Editing an antibody Fv against a YodC family protein

The starting design was an antibody Fv set against the strands and an adjoining loop of its target, a YodC family protein from Pseudomonadota. All structures and effects on binding described here came from computation, not experiment.

Target: MSKSSTVRKALFKIGDSVYLKSGGPEMSVYEIHEYGGSFTGTYTCQWFAGKKLEKGHFAEESLTDTNPKP

Starting design: VH: EVQLVESGGGLVKPGGSLRLSCAASGFDFGFDSMHWVRQTPEKRLEWVATIDGKGSKTYFPDSVKGRFTISRDNAKNSLYLQMNSLRAEDTAVYYCARALRLVGLSSYEFMPVWGQGTTVTVSS VL: DIVMTQTPLSLSVTPGQPASISCKSSQRFLDEEESKAVNWYLQKPGQSPQLLIYYLSTRLSGVPDRFSGSGSGTDFTLKISRVEAEDVGVYYCMQTLQYPPTFGGGTKVEIK

A model of the two together, with the target as the first chain:
């Protein structure tokens, strides 16, 4: 990992399925957060709780693309 | 590109009114809490208003409570600050800012995106 | 209201040397969770404020690792391990522990 000169790139794309590493529902990446054209390290993700669409903001480090509790 | 662009600033006499706008682009505005923060000529930063994503809860410091109103139109990705009974001490650059809180990490907010600001001058 | 008092008011630093900015709160932050209510912003000349550090010590992506935040209780610190020309500007701490959220008075950093 470059610590001083390389712009960090997002690991996930809009539409990707992700989970909190600690567990929880499958979520879809809704927004990749940027400032000055560069990834800031966080996302908006969305999911359904029953019929209700929920959204939240998540650190990249909290997310995984593999269900941690299959 | 994510942007917040403020407008509506200008010169106004004490006791006057002014309406500021903040246009958001590059993200879905209607989920996030939004703030207005002003910077005085002395370069002090002061929070002046908050509105939640739905527009149902608003918050103000005592210095502007009763004089300022914050509102949003999520269909237009727009945030507004109505300023009434303006005083000389309201002279500042006004910024809108997007607030975030990260699920599972903390309940506290931070503001990673700010607009470029719009200048309000209140003088005789 | 929680008052955030920054020192020094200004700081002139030889390039490559460290800098340290103090932010002291008028109210004690009780634990590690409450301390996450402290953020740091930089306003470069002619620009709007930009977030550097949130949740006390987390750098926003793209912020160089020469910036670090720490603190507890009433005492919070932003350190720059080696100041570069691009670090010039005014630094502000901010608390979001309780309403009204408040900023420190700012610390101007200049190159000697």
């Amino acid at each position: 990992m470059s610590k001083s000169s390389t712009v960090r790139k997002a690991l996930f794309k809009i539409g990707d399925s992700v989970y909190l590493k600690s567990g929880g529902p499958e979520m879809s990446v809704y927004e990749i957060h940027e400032y000055g054209g560069s990834f800031t390290g966080t996302y908006t993700c969305q999911w359904f709780a029953g019929k209700k669409l929920e959204k939240g903001h998540f650190a990249e480090e909290s997310l995984t693309d593999t269900n941690p509790k299959p | 590109e994510v942007q917040l662009v403020e407008s509506g600033g200008g010169l106004v006499k004490p006791g006057g009114s002014l309406r500021l706008s903040c246009a958001a682009s590059g993200f879905d505005f209607g989920f996030d809490s939004m703030h207005w923060v002003r910077q005085t000529p002395e370069k002090r930063l002061e929070w002046v208003a908050t509105i939640d994503g739905k527009g149902s809860k608003t918050y103000f410091p005592d210095s502007v409570k009763g004089r300022f109103t914050i509102s949003r139109d999520n269909a237009k990705n727009s945030l507004y600050l109505q300023m009434n009974s303006l005083r000389a001490e309201d002279t500042a650059v006004y910024y809108c800012a997007r607030a975030l809180r990260l699920v599972g990490l903390s309940s506290y907010e931070f503001m990673p995106v700010w607009g470029q600001g719009t200048t309000v001058t209140v003088s005789s | 209201d929680i008052v955030m008092t920054q020192t020094p008011l200004s700081l002139s630093v030889t390039p490559g040397q460290p800098a340290s900015i103090s932010c002291k709160s008028s109210q004690r932050f009780l634990d590690e969770e409450e301390s996450k209510a402290v953020n740091w912003y930089l306003q470069k000349p002619g620009q709007s404020p930009q977030l550097l550090i949130y949740y006390l010590s987390t750098r926003l992506s793209g912020v160089p690792d020469r910036f670090s935040g720490s603190g507890s209780g009433t005492d919070f610190t932003l350190k720059i391990s080696r100041v570069e020309a691009e670090d010039v500007g005014v630094y502000y701490c901010m608390q979001t522990l309780q309403y009204p959220p408040t900023f420190g008075g700012g610390t101007k950093v200049e190159i000697k």

HC and LC denote the binder's heavy and light chains, numbered sequentially along each chain.

CDR-H3 ran alongside a target strand. HC V103 made a backbone hydrogen bond with target H57 and touched target G56 and F58. HC L102 covered target T42, H57, F58 and A59, and HC L100 lay against target H33 and H57. HC R98 formed a salt bridge with target E31.

In CDR-H1, HC D28 paired with target K55 and hydrogen-bonded to target Y30, HC F31 rested on target K55 through H57, and HC D32 hydrogen-bonded to target H57. At the target loop, HC V113 and LC Q50 met Y35, LC L60 met T40, and LC S61 hydrogen-bonded to the backbones of F39 and T40.

1. HC V103M with LC L60I/S61G raised computed binding, and this variant became the parent. Methionine kept valine's contacts and also reached target W47, plausibly because its long, flexible side chain fits well against aromatic rings. LC I60 still touched target T40. LC G61 kept the backbone bond to target T40 but gave up serine's packing there and its bond to target F39. No single edit could be credited.

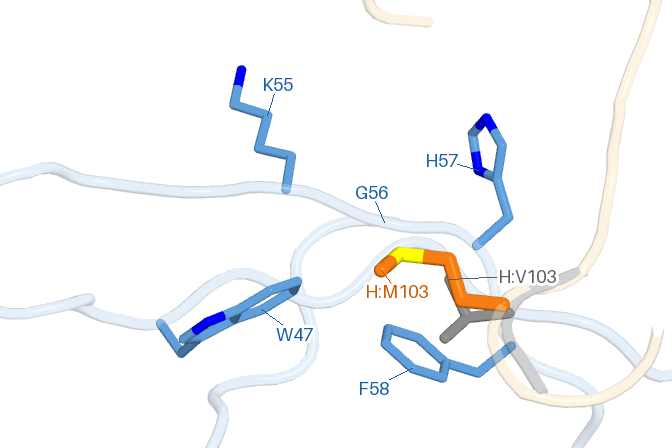
HC V103M near target W47, G56, H57 and F58, with the old side chain gray, the new one orange and target residues blue. Each close-up shows one of several predicted models, with close polar atoms joined by dashes; some don't hold up in repeat predictions, and the text doesn't count them.

2. HC G26F/L102I/L105K gave a poorer predicted binder. Isoleucine met the same target residues as leucine, while HC 26 and 105 stayed at the fringe, near target E31 and target A59 and S62 respectively. HC E1 even gained a hydrogen bond to the target G36 backbone. The contacts did not explain the decline.

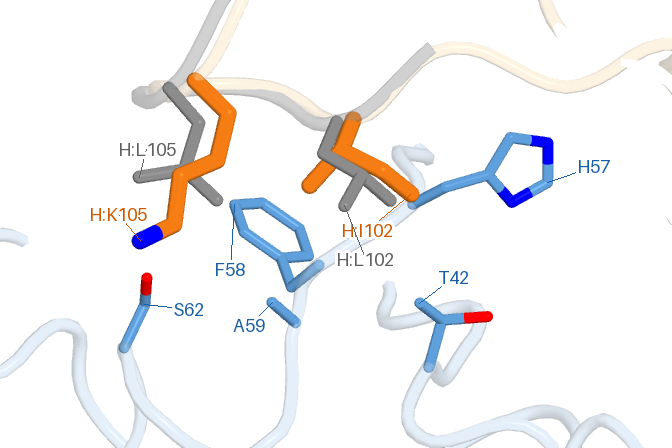
HC L102I/L105K beside target T42, H57, F58, A59 and S62.

3. With HC D32E/R101L/L105F, computed binding went down sharply, and the complex could not be modelled reliably. In the parent, HC D32 hydrogen-bonded to target H57, whereas HC R101 and L105 only grazed the target. Glutamate's extra methylene may have misplaced that bond, though the other edits could have reshaped CDR-H3.

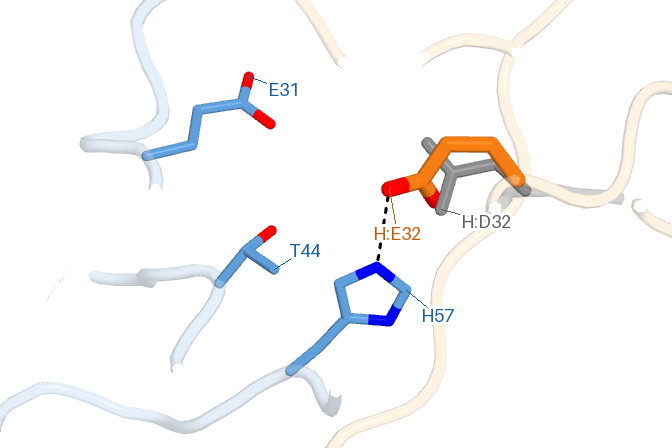
HC D32E with target E31, T44 and H57.

4. HC G26Y/D28R/L102Y was predicted to diminish binding greatly. No dependable placement emerged, so only the old contacts offered clues. Arginine put a positive charge where HC D28 had paired with target K55, and tyrosine may have been too bulky for leucine's place over target T42 and H57 through A59.

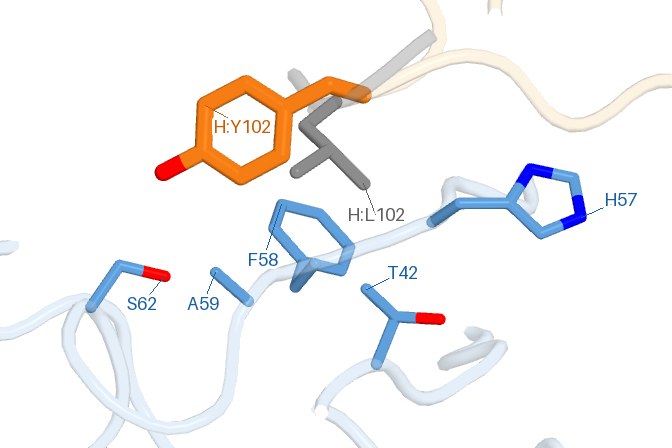
HC L102Y with target T42, H57, F58 and A59.

5. HC D28Q/R98H/L100K made a far poorer predicted binder, with no settled position on the target. The edits removed the charged partners of target K55 and E31 and put a charged lysine where leucine had lain against target H33 and H57. Any of these might have been costly.

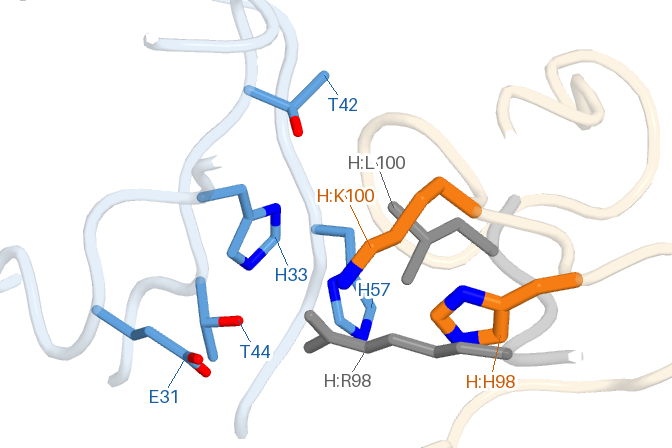
HC R98H/L100K near target E31, H33 and H57.

6. Computed binding fell steeply for HC D28Y/R101N/L102Y, and the binding geometry was uncertain. Tyrosine at HC 28 could not keep the salt bridge to target K55. As in variant 4, loss of that aspartate came together with a large ring at HC 102, so their effects could not be separated.

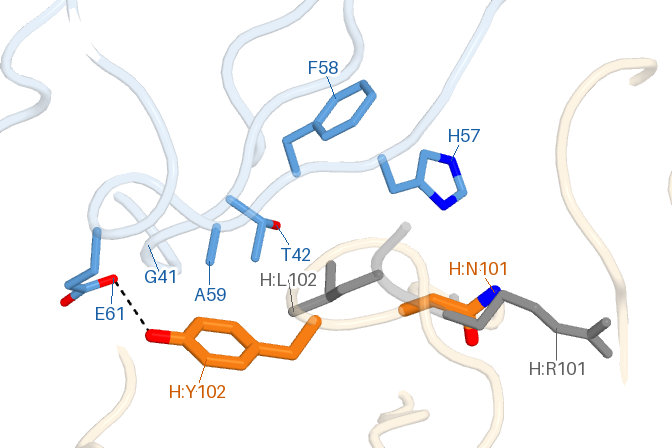
HC R101N/L102Y near target T42, H57, F58 and A59.

7. HC L100F with LC G61S/P100S sent computed binding far down. Phenylalanine still touched target H33 and H57, but HC L102 lost target A59, suggesting that the larger ring nudged CDR-H3. LC S61 regained its bond to the target F39 backbone and its packing against target T40, while LC 100 stayed out of contact. The restored serine contacts did not rescue the variant.

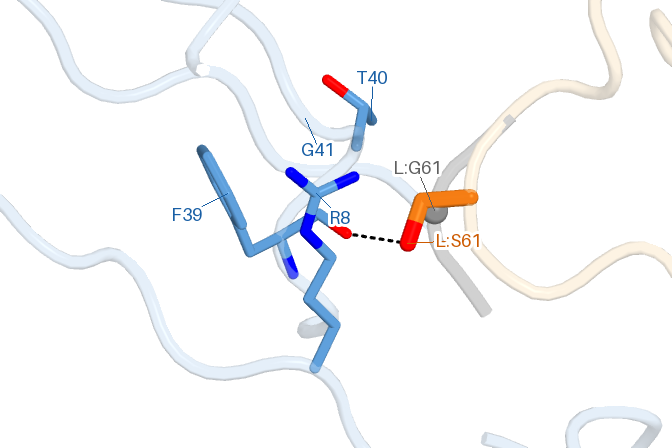
LC G61S beside target R8, F39, T40 and G41.

8. HC G26A with LC L56A was predicted to boost binding, and both edits passed into the parent. HC 26 still only brushed target E31, and LC 56 had no lasting contact before or after. Elsewhere, HC Q3 gained a hydrogen bond to the target E34 backbone, and HC D28 regained one to target Y30. The benefit was probably indirect, perhaps through loop shape.

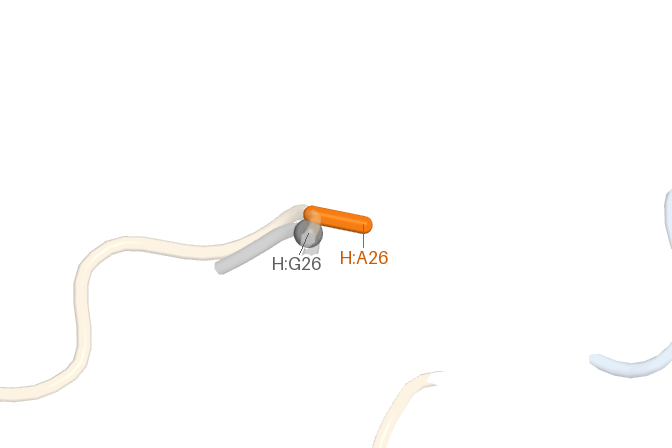
HC G26A, with no target residue near enough to draw.

9. LC K36R/I60L/G61S was a much poorer predicted binder. LC 36 remained off the interface, and leucine at LC 60 touched target T40 as isoleucine had. Serine again bonded to the target F39 backbone and now pressed against target R8 as well as T40. These added contacts did not account for the drop; glycine may allow a backbone shape that is strained with serine.

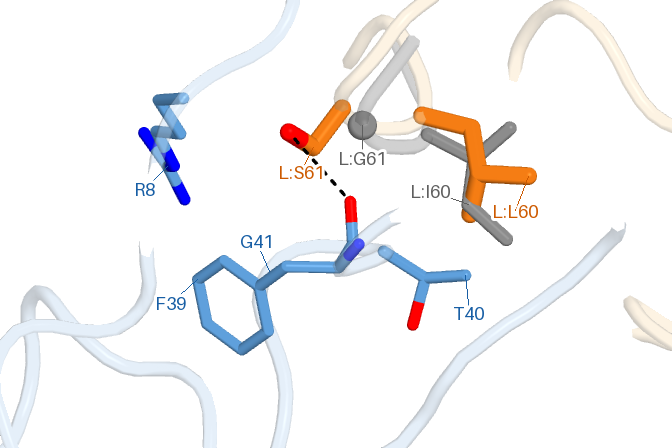
LC I60L/G61S with target R8, F39 and T40.

10. HC F27D/M103W lowered computed binding. Tryptophan kept target W47, F58 and the backbone bond to target H57 but lost target G56, and HC L102 slipped off target A59. The rigid ring may have fitted less well than methionine. HC 27 lost its faint contact with target E31. HC E1 gained contacts with target E34 through G36, but the hydrogen bonds acquired in variant 8 disappeared.

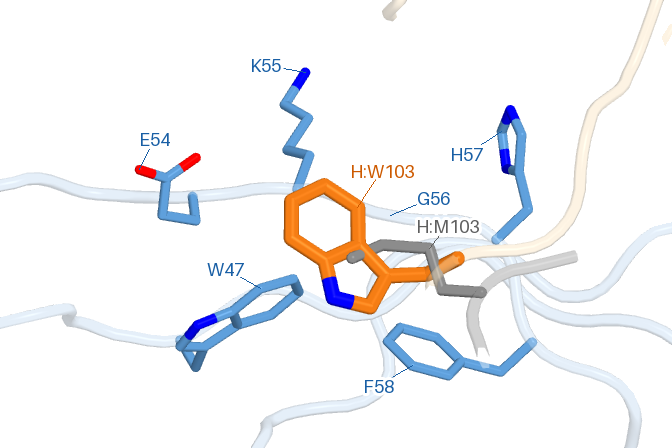
HC M103W near target W47, G56, H57 and F58.

11. With HC M34I and LC A37S/I60L, computed binding went up, making this the new parent. Neither HC 34 nor LC 37 held the target, and LC 60 kept its contact with target T40. HC E1 settled against target E34 and Y35 and bonded to the target G36 backbone, while HC Q3 lost its bond to target E34 and HC D28 left target Y30. A subtle repositioning seemed possible, but could not be traced to one edit.

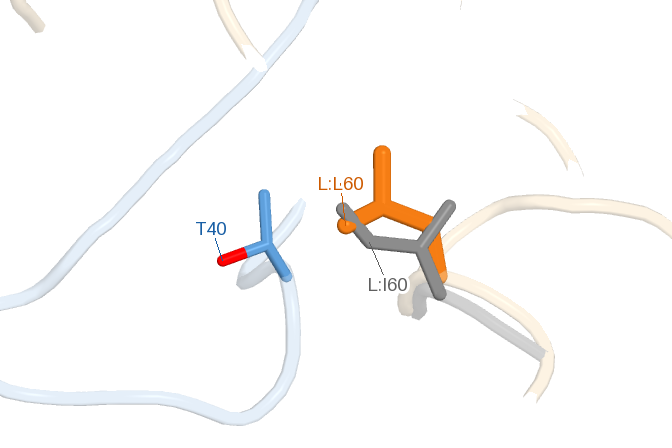
LC I60L beside target T40.

12. HC A26G with LC G61S/P101A was predicted to diminish binding severely. Neither HC 26 nor LC 101 had a stable target contact. Serine restored its interactions with target F39 and T40, and HC D28 bonded to target Y30 again, but HC E1 lost its hold on target E34 through G36. That loss, the serine or altered loop flexibility could have contributed.

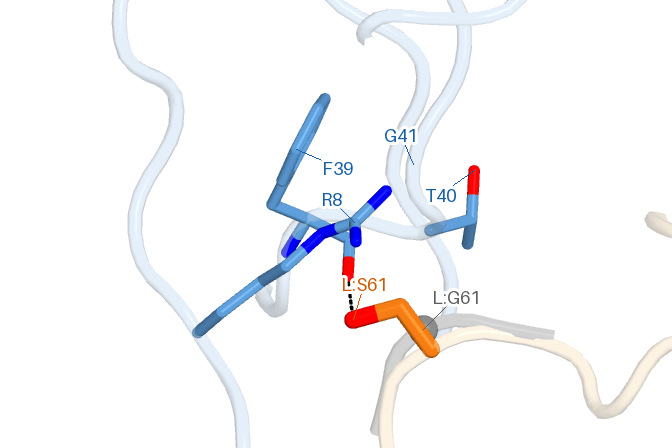
LC G61S near target R8, F39, T40 and G41.

13. HC L105E with LC L60A/G61S produced a far poorer predicted binder. Alanine no longer reached target T40, and LC S61 touched that residue without the backbone bond, suggesting a loosened CDR-L2. HC E105 merely skimmed target A59. Although HC V113 regained target Y35, HC E1 lost its loop contacts and HC D32 came close to the like-charged target E31.

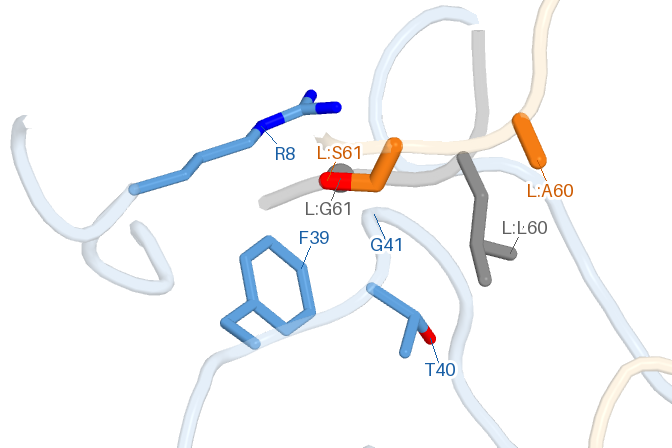
LC L60A/G61S with target R8, F39 and T40.

14. For HC R98E with LC L60Y, computed binding dropped a long way. The charge reversal removed the salt bridge to target E31, and HC L100 lost target H33. Tyrosine at LC 60 kept target T40 and reached target Y35, but LC Q50 lost its own contact there. The broken charge pair was a likely cause, though it was not tested alone.

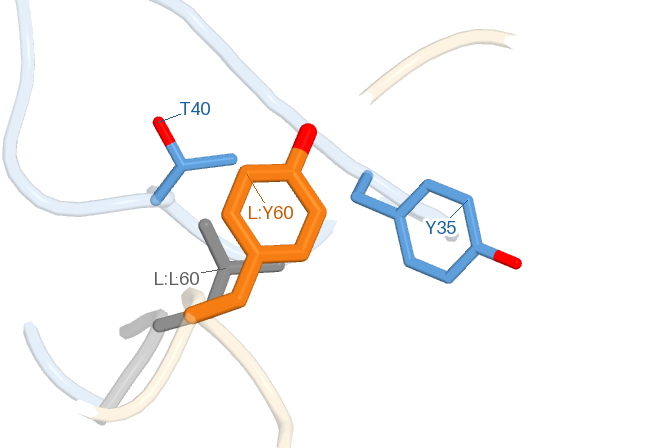
LC L60Y beside target Y35 and T40.

15. HC R101Q/L102T/M103Q greatly diminished predicted binding and left no trustworthy model of the complex. HC L102 and M103 had covered a patch that included target W47, F58 and A59. Polar threonine and glutamine were probably ill suited to it, since burying polar groups without hydrogen-bond partners is costly.

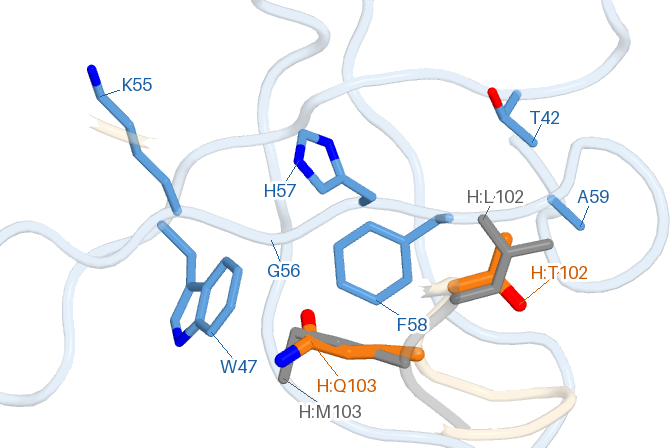
HC L102T/M103Q near target T42, W47, H57, F58 and A59.

16. HC F27N/M103T was a poorer predicted binder than the parent. Threonine retained target F58 and the backbone bond to target H57 but lost target W47 and G56, consistent with its shorter reach. HC 27 no longer brushed target E31, and LC Q50 lost target Y35. Gains by HC D28 at target Y30 and HC F31 at target T44 and H57 apparently did not compensate.

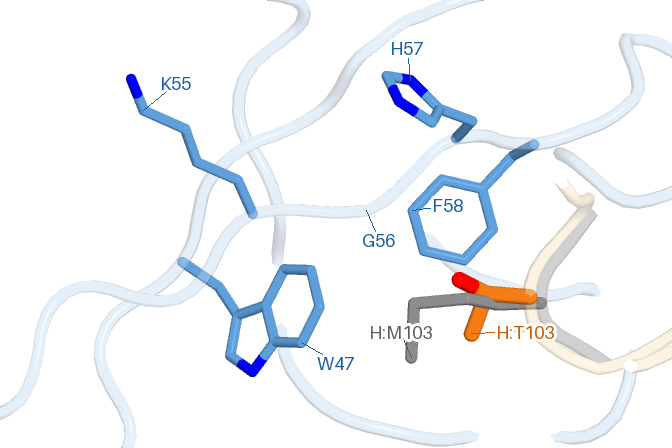
HC M103T with target W47, G56, H57 and F58.

17. Computed binding went down heavily with HC F31E/L102S, and the Fv could not be placed with confidence. Glutamate could in principle pair with target K55, against which HC F31 had rested, but it lacks the ring's nonpolar face. Serine removed most of the side chain that had covered target T42 and H57 through A59. Lost hydrophobic packing was a plausible explanation.

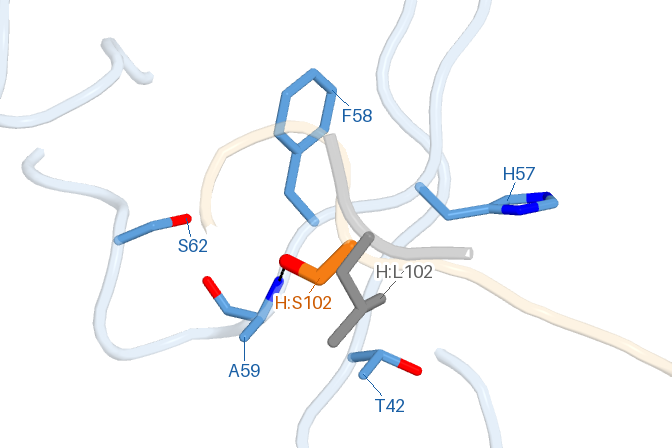
HC L102S beside target T42, H57, F58 and A59.

18. HC F31Y/R98Q/L105Y gave a much poorer predicted binder. HC Y31 added a hydrogen bond to the target K55 backbone, and HC Y105 made firmer contact with target A59. However, glutamine lost the salt bridge to target E31, and HC L100 lost target H33. The same losses in variant 14 suggested that HC R98 both supplies a charge partner and helps position CDR-H3.

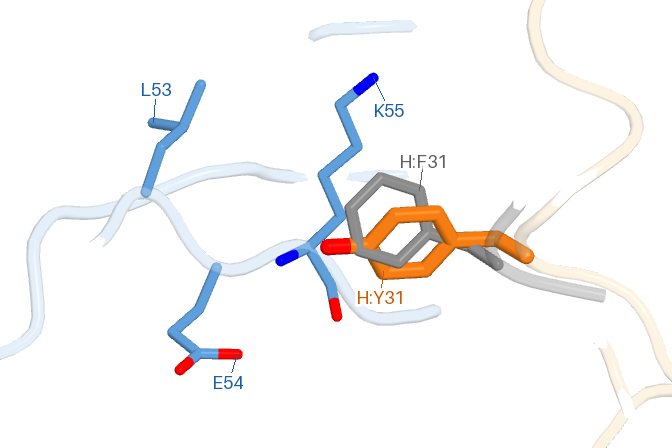
HC F31Y near target L53, E54 and K55.

The best design overall was variant 11, a far better predicted binder than the start, with a confidently modelled interface. It carried HC G26A/M34I/V103M and LC A37S/L56A/S61G, with LC 60 back to leucine.

Final design: VH: EVQLVESGGGLVKPGGSLRLSCAASAFDFGFDSIHWVRQTPEKRLEWVATIDGKGSKTYFPDSVKGRFTISRDNAKNSLYLQMNSLRAEDTAVYYCARALRLMGLSSYEFMPVWGQGTTVTVSS VL: DIVMTQTPLSLSVTPGQPASISCKSSQRFLDEEESKSVNWYLQKPGQSPQLLIYYASTRLGGVPDRFSGSGSGTDFTLKISRVEAEDVGVYYCMQTLQYPPTFGGGTKVEIK

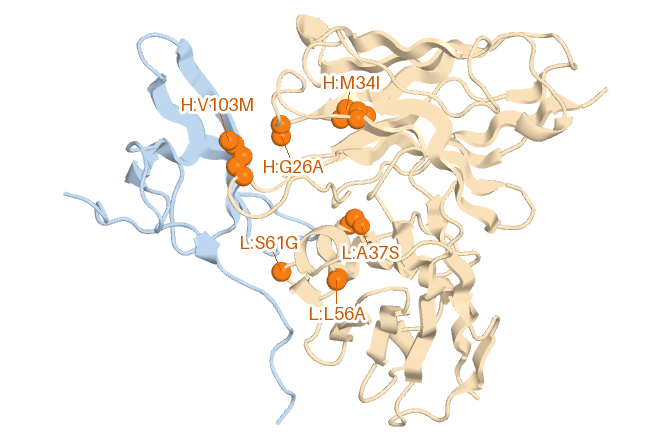
The whole final complex, with the target pale blue, the binder pale orange and side chains that differ from the start as orange spheres.

The predictions favor a hydrophobic CDR-H3 whose backbone pairs with target H57. That means leucine at HC 100 against target H33 and H57, leucine at HC 102 over target T42 and H57 through A59, and flexible methionine at HC 103 spanning target W47, G56 and F58. Around this core, they favor arginine at HC 98 for target E31, aspartate at HC 32 for target H57 and phenylalanine at HC 31 against target K55. At the target loop, they favor leucine or isoleucine at LC 60 and glycine at LC 61 beside T40, with HC E1 and LC Q50 meeting Y35.

They disfavor replacing HC R98 or D28, and placing polar or bulky aromatic side chains at HC 100, 102 or 103. Serine at LC 61 also looks best avoided: every variant that restored it was a far poorer predicted binder, even when it added contacts. Because edits always came in groups, these preferences remain inferences.